# Mutating a nanobody against outer membrane protein P6

The target is outer membrane protein P6 from a mine drainage metagenome, possibly a single domain of it: MVDNPGARVTLQGNTDPRGSREYNLGLGERRANSVEQAMEALGANADQFTVVSYGKERPVCNEMTEACWAKDRRVDIVYTKTE

The starting binder is a nanobody (VHH): QVQLVETGGGLVQAGGSLRLSCAASGSTSDIGLMGWFRQAPGKEREFVATILLRFGITYYADSVKGRFTISRDNGKNMVYLQMHSLKPEDTAIYYCAALDVALEDVDEAIAYWGQGTQVTVSS

In silico complex, binder last:
């Protein structure tokens, strides 16, 4: 159980830039949902999670290389206070 | 590609304390959470405690709340389970688990498990 019921853990799905924006929004959501389900199976409380997808719109690396694209194939777990 | 090794198990009298450690090695840079589970003979594995590594947010099973504390090393490769006020019902093999949140070649997160460490609480 979390110590602050007004806070949320946000799972932010991200993709590399290959493919359409619409395709990558869906892929990011699938990735974030997969992580959420695994976290719940490992005991994290589902009522405290928010899933969002940024698709390819929030890159952390902009070079056109595999090493750079791998950094964007991720789910970010962030703590967000909702009040 | 993640290996988890539990240590710190042993025999202890009821009311006693133990501290379990789990070391993660291999491709650990994208581990998002780690946790502890336990399995007594003839029972299903049950959740004990989990910690989100980035922010230190913790979750506990009701049966251990107030007695057990999960914590992490600053390096994000070690987690600990500090157990106090142990009861015979806590006797089990304790497993460390880790969740990899990098989704390189698959769209599903991958969980890794250690081999377990025995905790025996005598009355």
């Amino acid at each position: 159980m979390v110590d602050n019921p007004g806070a949320r853990v946000t799972l932010q799905g991200n993709t590399d830039p290959r493919g359409s924006r619409e395709y990558n929004l869906g892929l990011g959501e699938r990735r974030a949902n997969s992580v959420e389900q695994a976290m719940e199976a490992l005991g994290a409380n589902a009522d405290q999670f928010t899933v969002v997808s940024y698709g390819k719109e929030r890159p952390v690396c902009n070079e056109m290389t595999e090493a750079c694209w791998a950094k964007d194939r991720r789910v970010d777990i962030v703590y967000t206070k909702t009040e | 590609q993640v290996q988890l090794v539990e240590t710190g198990g042993g025999l202890v009298q009821a009311g006693g304390s133990l501290r379990l450690s789990c070391a993660a090695s291999g491709s650990t840079s994208d581990i998002g959470l780690m946790g502890w589970f336990r399995q007594a003979p003839g029972k299903e594995r049950e959740f004990v405690a989990t910690i989100l590594l980035r922010f230190g947010i913790t979750y506990y099973a009701d049966s251990v709340k107030g007695r057990f504390t999960i914590s992490r090393d600053n390096g994000k490769n070690m987690v600990y389970l500090q157990m106090h006020s142990l009861k015979p019902e806590d006797t089990a093999i304790y497993y460390c688990a880790a969740l990899d949140v990098a989704l390189e070649d698959v769209d599903e997160a991958i969980a890794y498990w250690g081999q377990g460490t025995q905790v025996t609480v005598s009355s």

Residues are numbered sequentially along each chain, not by an antibody scheme. All structures and outcomes here are computed rather than measured.

The site combines a target helix, which carries R30, R31, S34, V35, A38, M39 and L42, with a nearby strand running through V78 and Y79. In the starting design, binder residues L33, F37, F47, L99 and W113 surround target L42. The binder's CDR2 reaches the strand through F55 and I57. Its CDR3 follows the helix, where D107 forms a salt bridge with target R30.

## Step 1: L103->F

Against the target, the L103->F form is predicted to perform far better than the starting design. Leucine at this CDR3 position touches only target R31. Phenylalanine also reaches target S34, V35 and V75, and its backbone hydrogen-bonds to R31 and R73. The ring probably fills the space between helix and strand, steadying the loop. The mutation is carried forward.

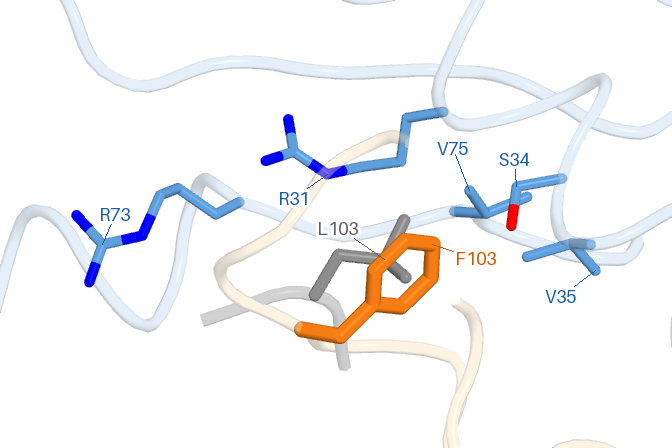
L103->F beside target R31, S34, V35, R73 and V75, with the old side chain gray, the new one orange and target residues blue. In every panel, a dashed line is a polar contact in that particular model; the text counts only contacts that most of the models share.

## Step 2: F103->Y

Next to the best design so far, the F103->Y variant is predicted to bind far worse. Tyrosine adds only a hydroxyl to the ring that bridges helix and strand, yet the variant cannot be placed reliably on the target. A polar tip may be unwelcome near target V35 and V75. F103 stays.

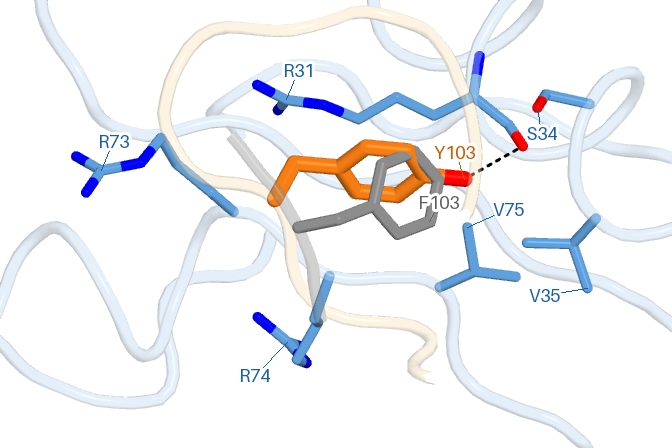
F103->Y with target R31, S34, V35, R73, R74 and V75.

## Step 3: F55->R

Introduced into the binder, F55->R sharply lowers the predicted affinity. In CDR2, F55 rests against target V78 and Y79, and with arginine no dependable complex emerges. A flexible, charged side chain is probably a poor substitute for a ring on this largely nonpolar patch. The mutation is dropped.

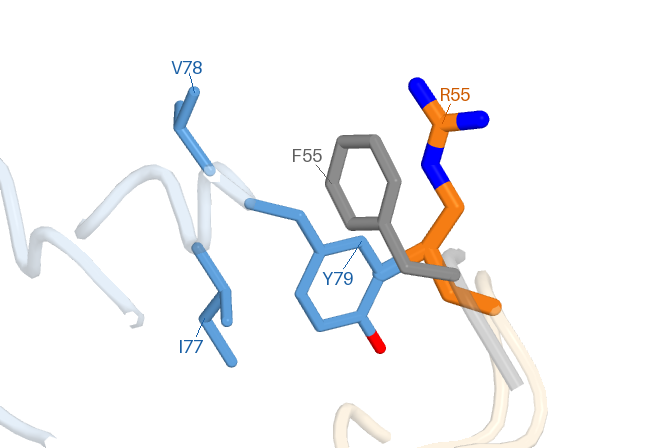
F55->R with target I77, V78 and Y79.

## Step 4: L52->K

The L52->K form is computed to perform far worse than the best design so far. L52, also in CDR2, touches target V9 and M39. The lysine variant has no clear binding position, plausibly because burying a charge among these hydrophobic residues is costly. L52 is retained.

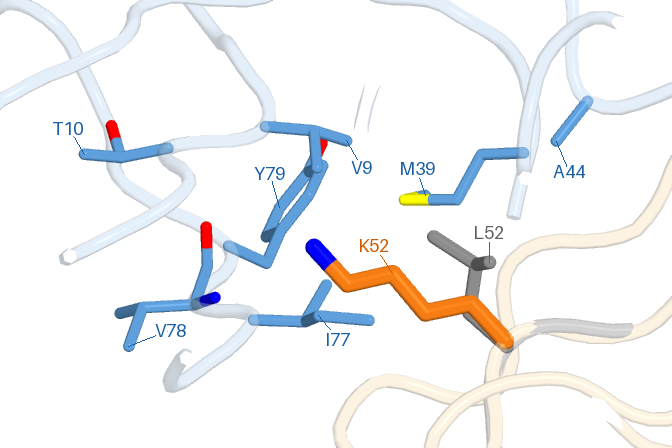
L52->K, laid onto the earlier design's pose, with target residues including V9, M39 and I77.

## Step 5: L33->F + E108->V

Compared with the best design so far, L33->F + E108->V is expected to bind far worse. L33 in CDR1 contacts target L42, while E108 in CDR3 hydrogen-bonds through its backbone to target S34. The variant's placement is too uncertain to show new contacts. A larger ring might crowd target L42, but either mutation could be responsible, and neither is kept.

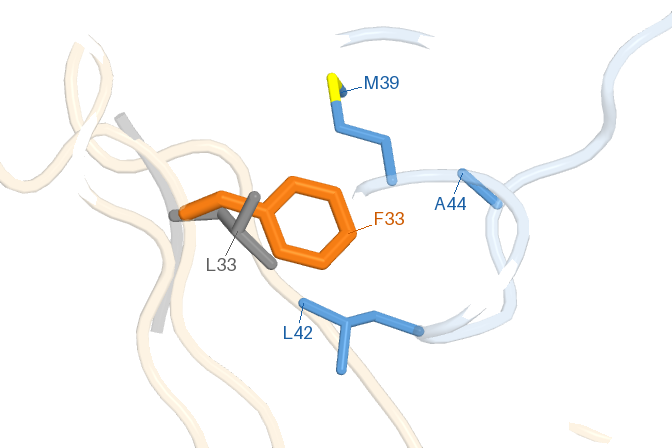
L33->F with target M39, L42 and A44.

## Step 6: L52->S + V106->I

With L52->S + V106->I, modelled affinity is severely compromised. Beforehand, binder L52 meets target V9 and M39, and V106 in CDR3 lies against target L27, R30 and R31. Afterward there is no trustworthy arrangement to inspect. Losing a hydrophobic side chain at position 52 would fit the lysine result, although the two effects cannot be separated. Both mutations are discarded.

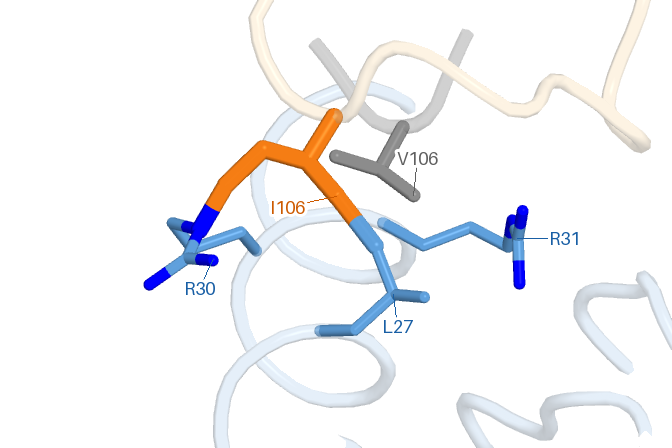
V106->I with target L27, R30 and R31.

## Step 7: F55->Y + A109->P

Against the target, the F55->Y + A109->P form is predicted to perform better than the best design so far. Y55 preserves the ring's contacts with target V78 and Y79 and adds a hydrogen bond to the Y79 backbone. In CDR3, proline gives up alanine's backbone hydrogen bond to target S34, but sits against S34 and V35 and may stiffen the loop.

Binder F103 also gains contacts with target R73 and R74, while binder L52 loses touch with target M39. Neither mutation can take the credit alone, and both are carried forward.

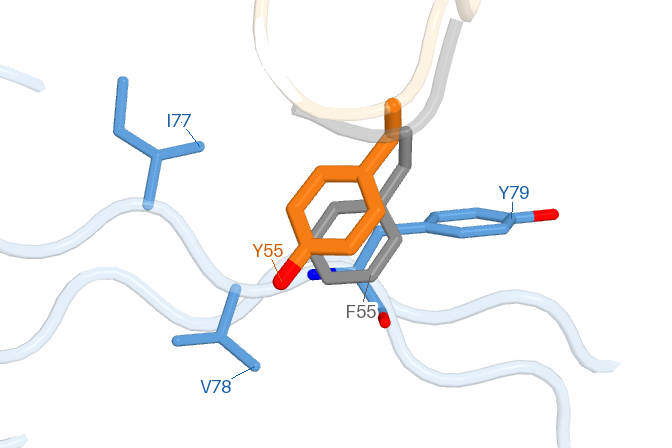
F55->Y with target I77, V78 and Y79.

## Step 8: F103->L

Next to the best design so far, the F103->L reversion is predicted to bind far worse. Leucine still touches target R31 and V75, but loses the packing against V35, R73 and R74 and the backbone hydrogen bonds to R73. This supports the idea that spanning helix and strand takes a broad ring. F103 stays.

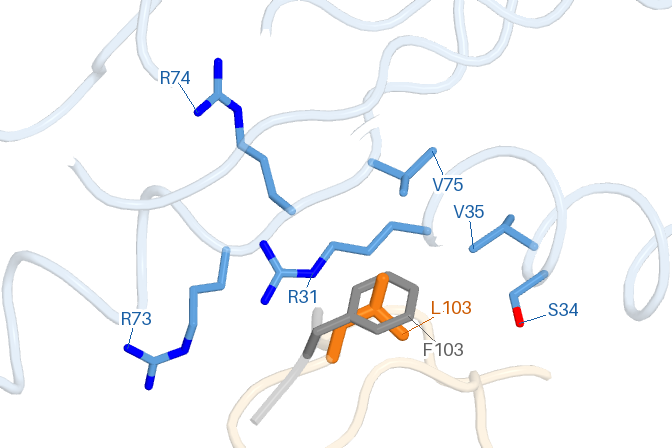
F103->L with target R31, S34, V35, R73, R74 and V75.

## Step 9: V106->S

Introduced into the binder, V106->S improves the predicted affinity. By now the valine only grazes target R31, whereas serine hydrogen-bonds to it through its backbone. Nearby, binder E104 gains backbone hydrogen bonds to target R31 and R73, and binder D107 settles against target R30. Since the new bonds use the binder's main chain, the smaller residue probably helps by letting the loop adjust. S106 is kept.

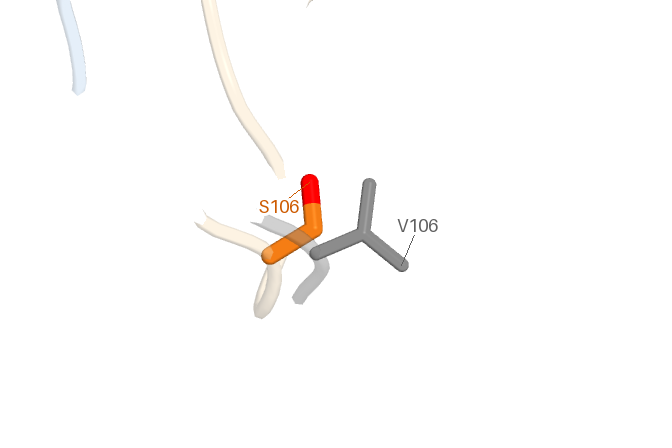
V106->S, with no target residue close enough to be drawn.

## Step 10: F103->Y

In this updated loop, the F103->Y form is computed to perform far worse than the best design so far. Tyrosine retains phenylalanine's contacts and adds hydrogen bonds to target S34 and the R31 backbone. However, target R31 loses its hydrogen bond with binder E104 and its packing with binder D107.

These contacts do not readily explain so large a drop. Burying the hydroxyl may cost more than its new bonds repay. The mutation is rejected.

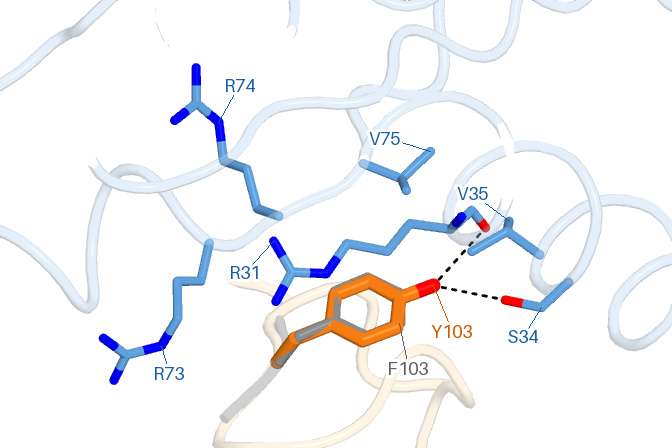
F103->Y in the updated binder, with target R31, S34, V35, R73, R74 and V75.

## Step 11: L99->Y

Relative to the best design so far, the L99->Y variant is expected to bind far worse. L99 in CDR3 fits against target A38 and L42, and tyrosine yields no reliable complex. It may be too bulky or too polar for this hydrophobic cluster. L99 remains.

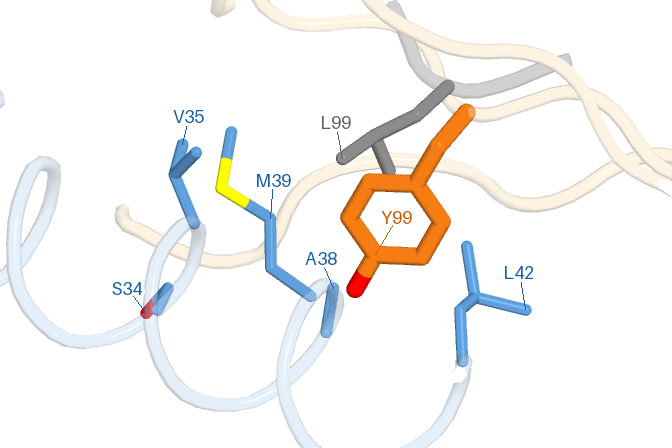
L99->Y with target S34, V35, A38, M39 and L42.

## Step 12: Y59->E + D107->E

Together, Y59->E + D107->E reduce the predicted affinity. Y59 in CDR2 covers the target loop at G43, A44 and N45, which glutamate only brushes. E107 keeps the salt bridge to target R30 but trades packing against R31 for L27. Binder E104 also loses its salt bridge to target R73. Uncovering the target loop is a plausible cause, though either mutation may contribute. Both are dropped.

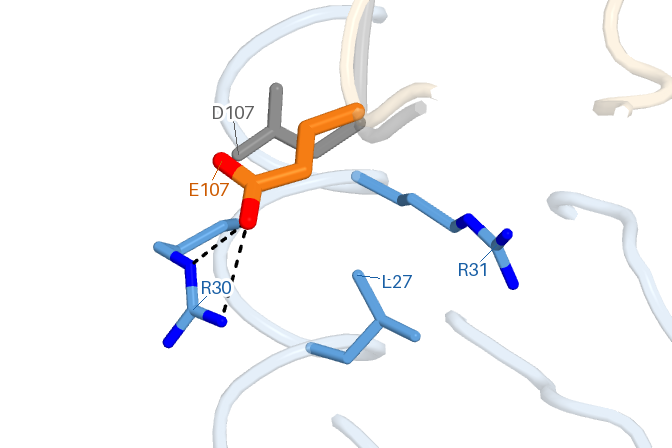
D107->E with target L27, R30 and R31.

## Step 13: P109->W

Against the target, the P109->W form is modelled as performing worse than the best design so far. Tryptophan keeps the contact with target S34 but exchanges V35 for A38. Binder V101 shifts its packing from target V35 and V75 to I77, and binder D105 approaches the like-charged target D16. The large ring seems to displace the loop, so P109 is retained.

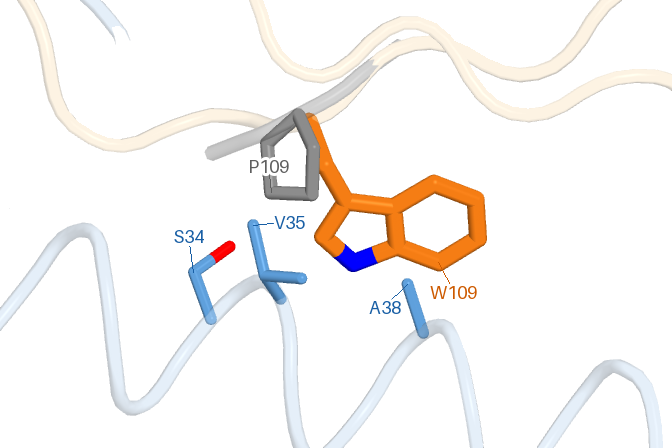
P109->W with target S34, V35 and A38.

## Step 14: Y59->W

Next to the best design so far, the Y59->W variant is predicted to bind better. Tryptophan covers target G43, A44 and N45 as tyrosine does, while also reaching D3 and hydrogen-bonding to the N45 backbone. Binder T50 gains a hydrogen bond to the backbone of target L42, and binder L33 and L52 pick up target A44 and I77, respectively. The wider ring appears to seat this side of the interface more closely. W59 is carried forward.

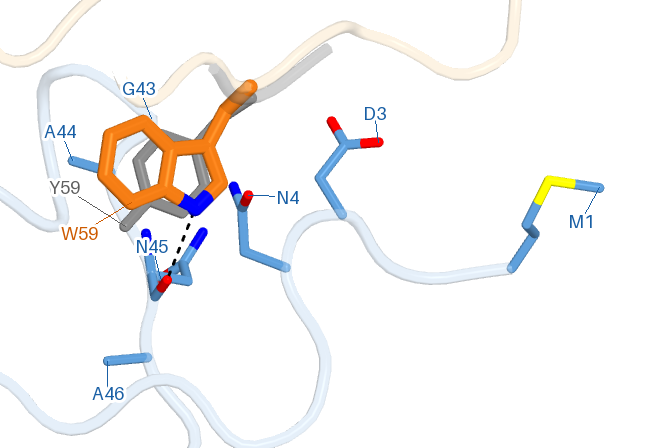
Y59->W with target residues including D3, G43, A44 and N45.

## Step 15: F103->S

Introduced into the binder, F103->S greatly weakens the predicted affinity. Serine touches only target R73, giving up R31, V35, R74 and V75 along with the backbone hydrogen bonds. It is probably much too small to link helix and strand. F103 stays.

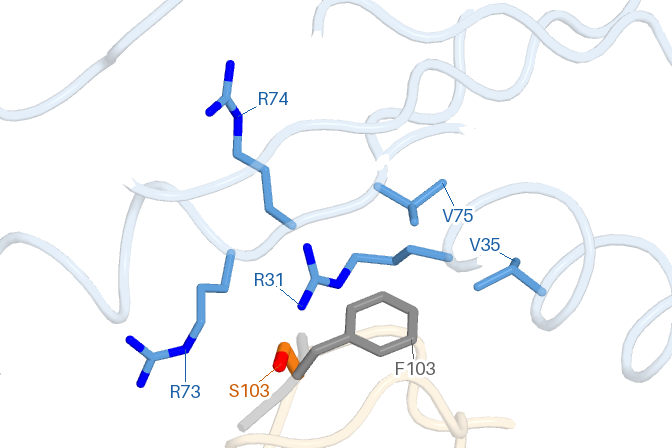
F103->S with target R31, V35, R73, R74 and V75.

## Step 16: W59->Y + D107->P

The W59->Y + D107->P form is predicted to perform worse than the best design so far. Tyrosine loses the contacts with target D3 and N45. Proline stays against target R30 and R31 but cannot form the salt bridge. Step 14 suggests that the reversion accounts for some of the loss, while the cost of proline alone is unknown. Neither is kept.

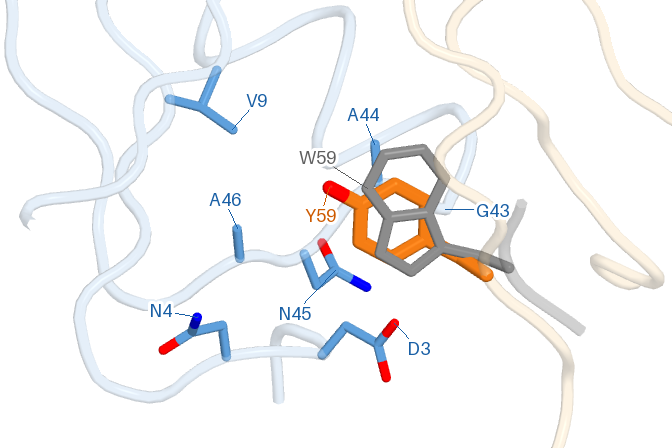
W59->Y with target residues including D3, G43, A44 and N45.

## The final design

The best design overall comes from step 14 and carries F55->Y + Y59->W + L103->F + V106->S + A109->P. It is predicted to bind far better than the start, and its interface is modelled with confidence.

Its sequence is: QVQLVETGGGLVQAGGSLRLSCAASGSTSDIGLMGWFRQAPGKEREFVATILLRYGITWYADSVKGRFTISRDNGKNMVYLQMHSLKPEDTAIYYCAALDVAFEDSDEPIAYWGQGTQVTVSS

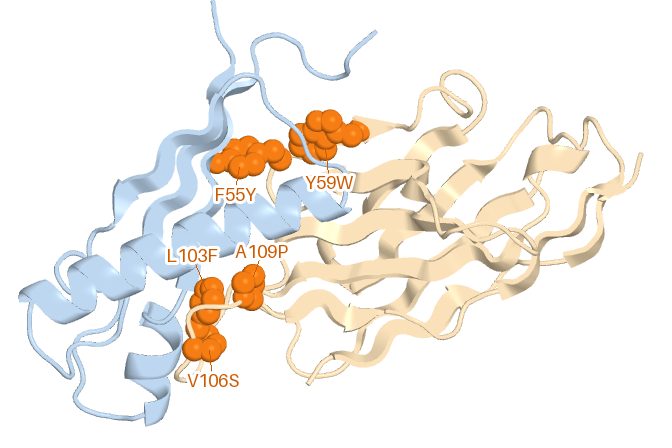
The final complex, with the target pale blue, the binder pale orange and side chains that differ from the start as orange spheres.

## What this target wants from a binder

The predictions favor phenylalanine at binder position 103, between the target's helix and strand, where leucine, serine and tyrosine all fare far worse. In CDR2 they favor aromatic residues that also hydrogen-bond to the target's backbone: tryptophan at 59 and tyrosine at 55, although the latter's gain is seen only together with proline at 109.

They also favor keeping binder leucines 33 and 99 around target L42, and leucine 52 beside the strand. Along the helix, the preferred CDR3 has compact residues, serine at 106 and proline at 109, with acidic D107 and E104 pairing with target R30 and R73.

The changes to avoid, by these predictions, are a positive charge at binder position 52 or 55, a bulky ring at 99 or 109, and a hydroxyl on the ring at 103, even when it offers extra hydrogen bonds.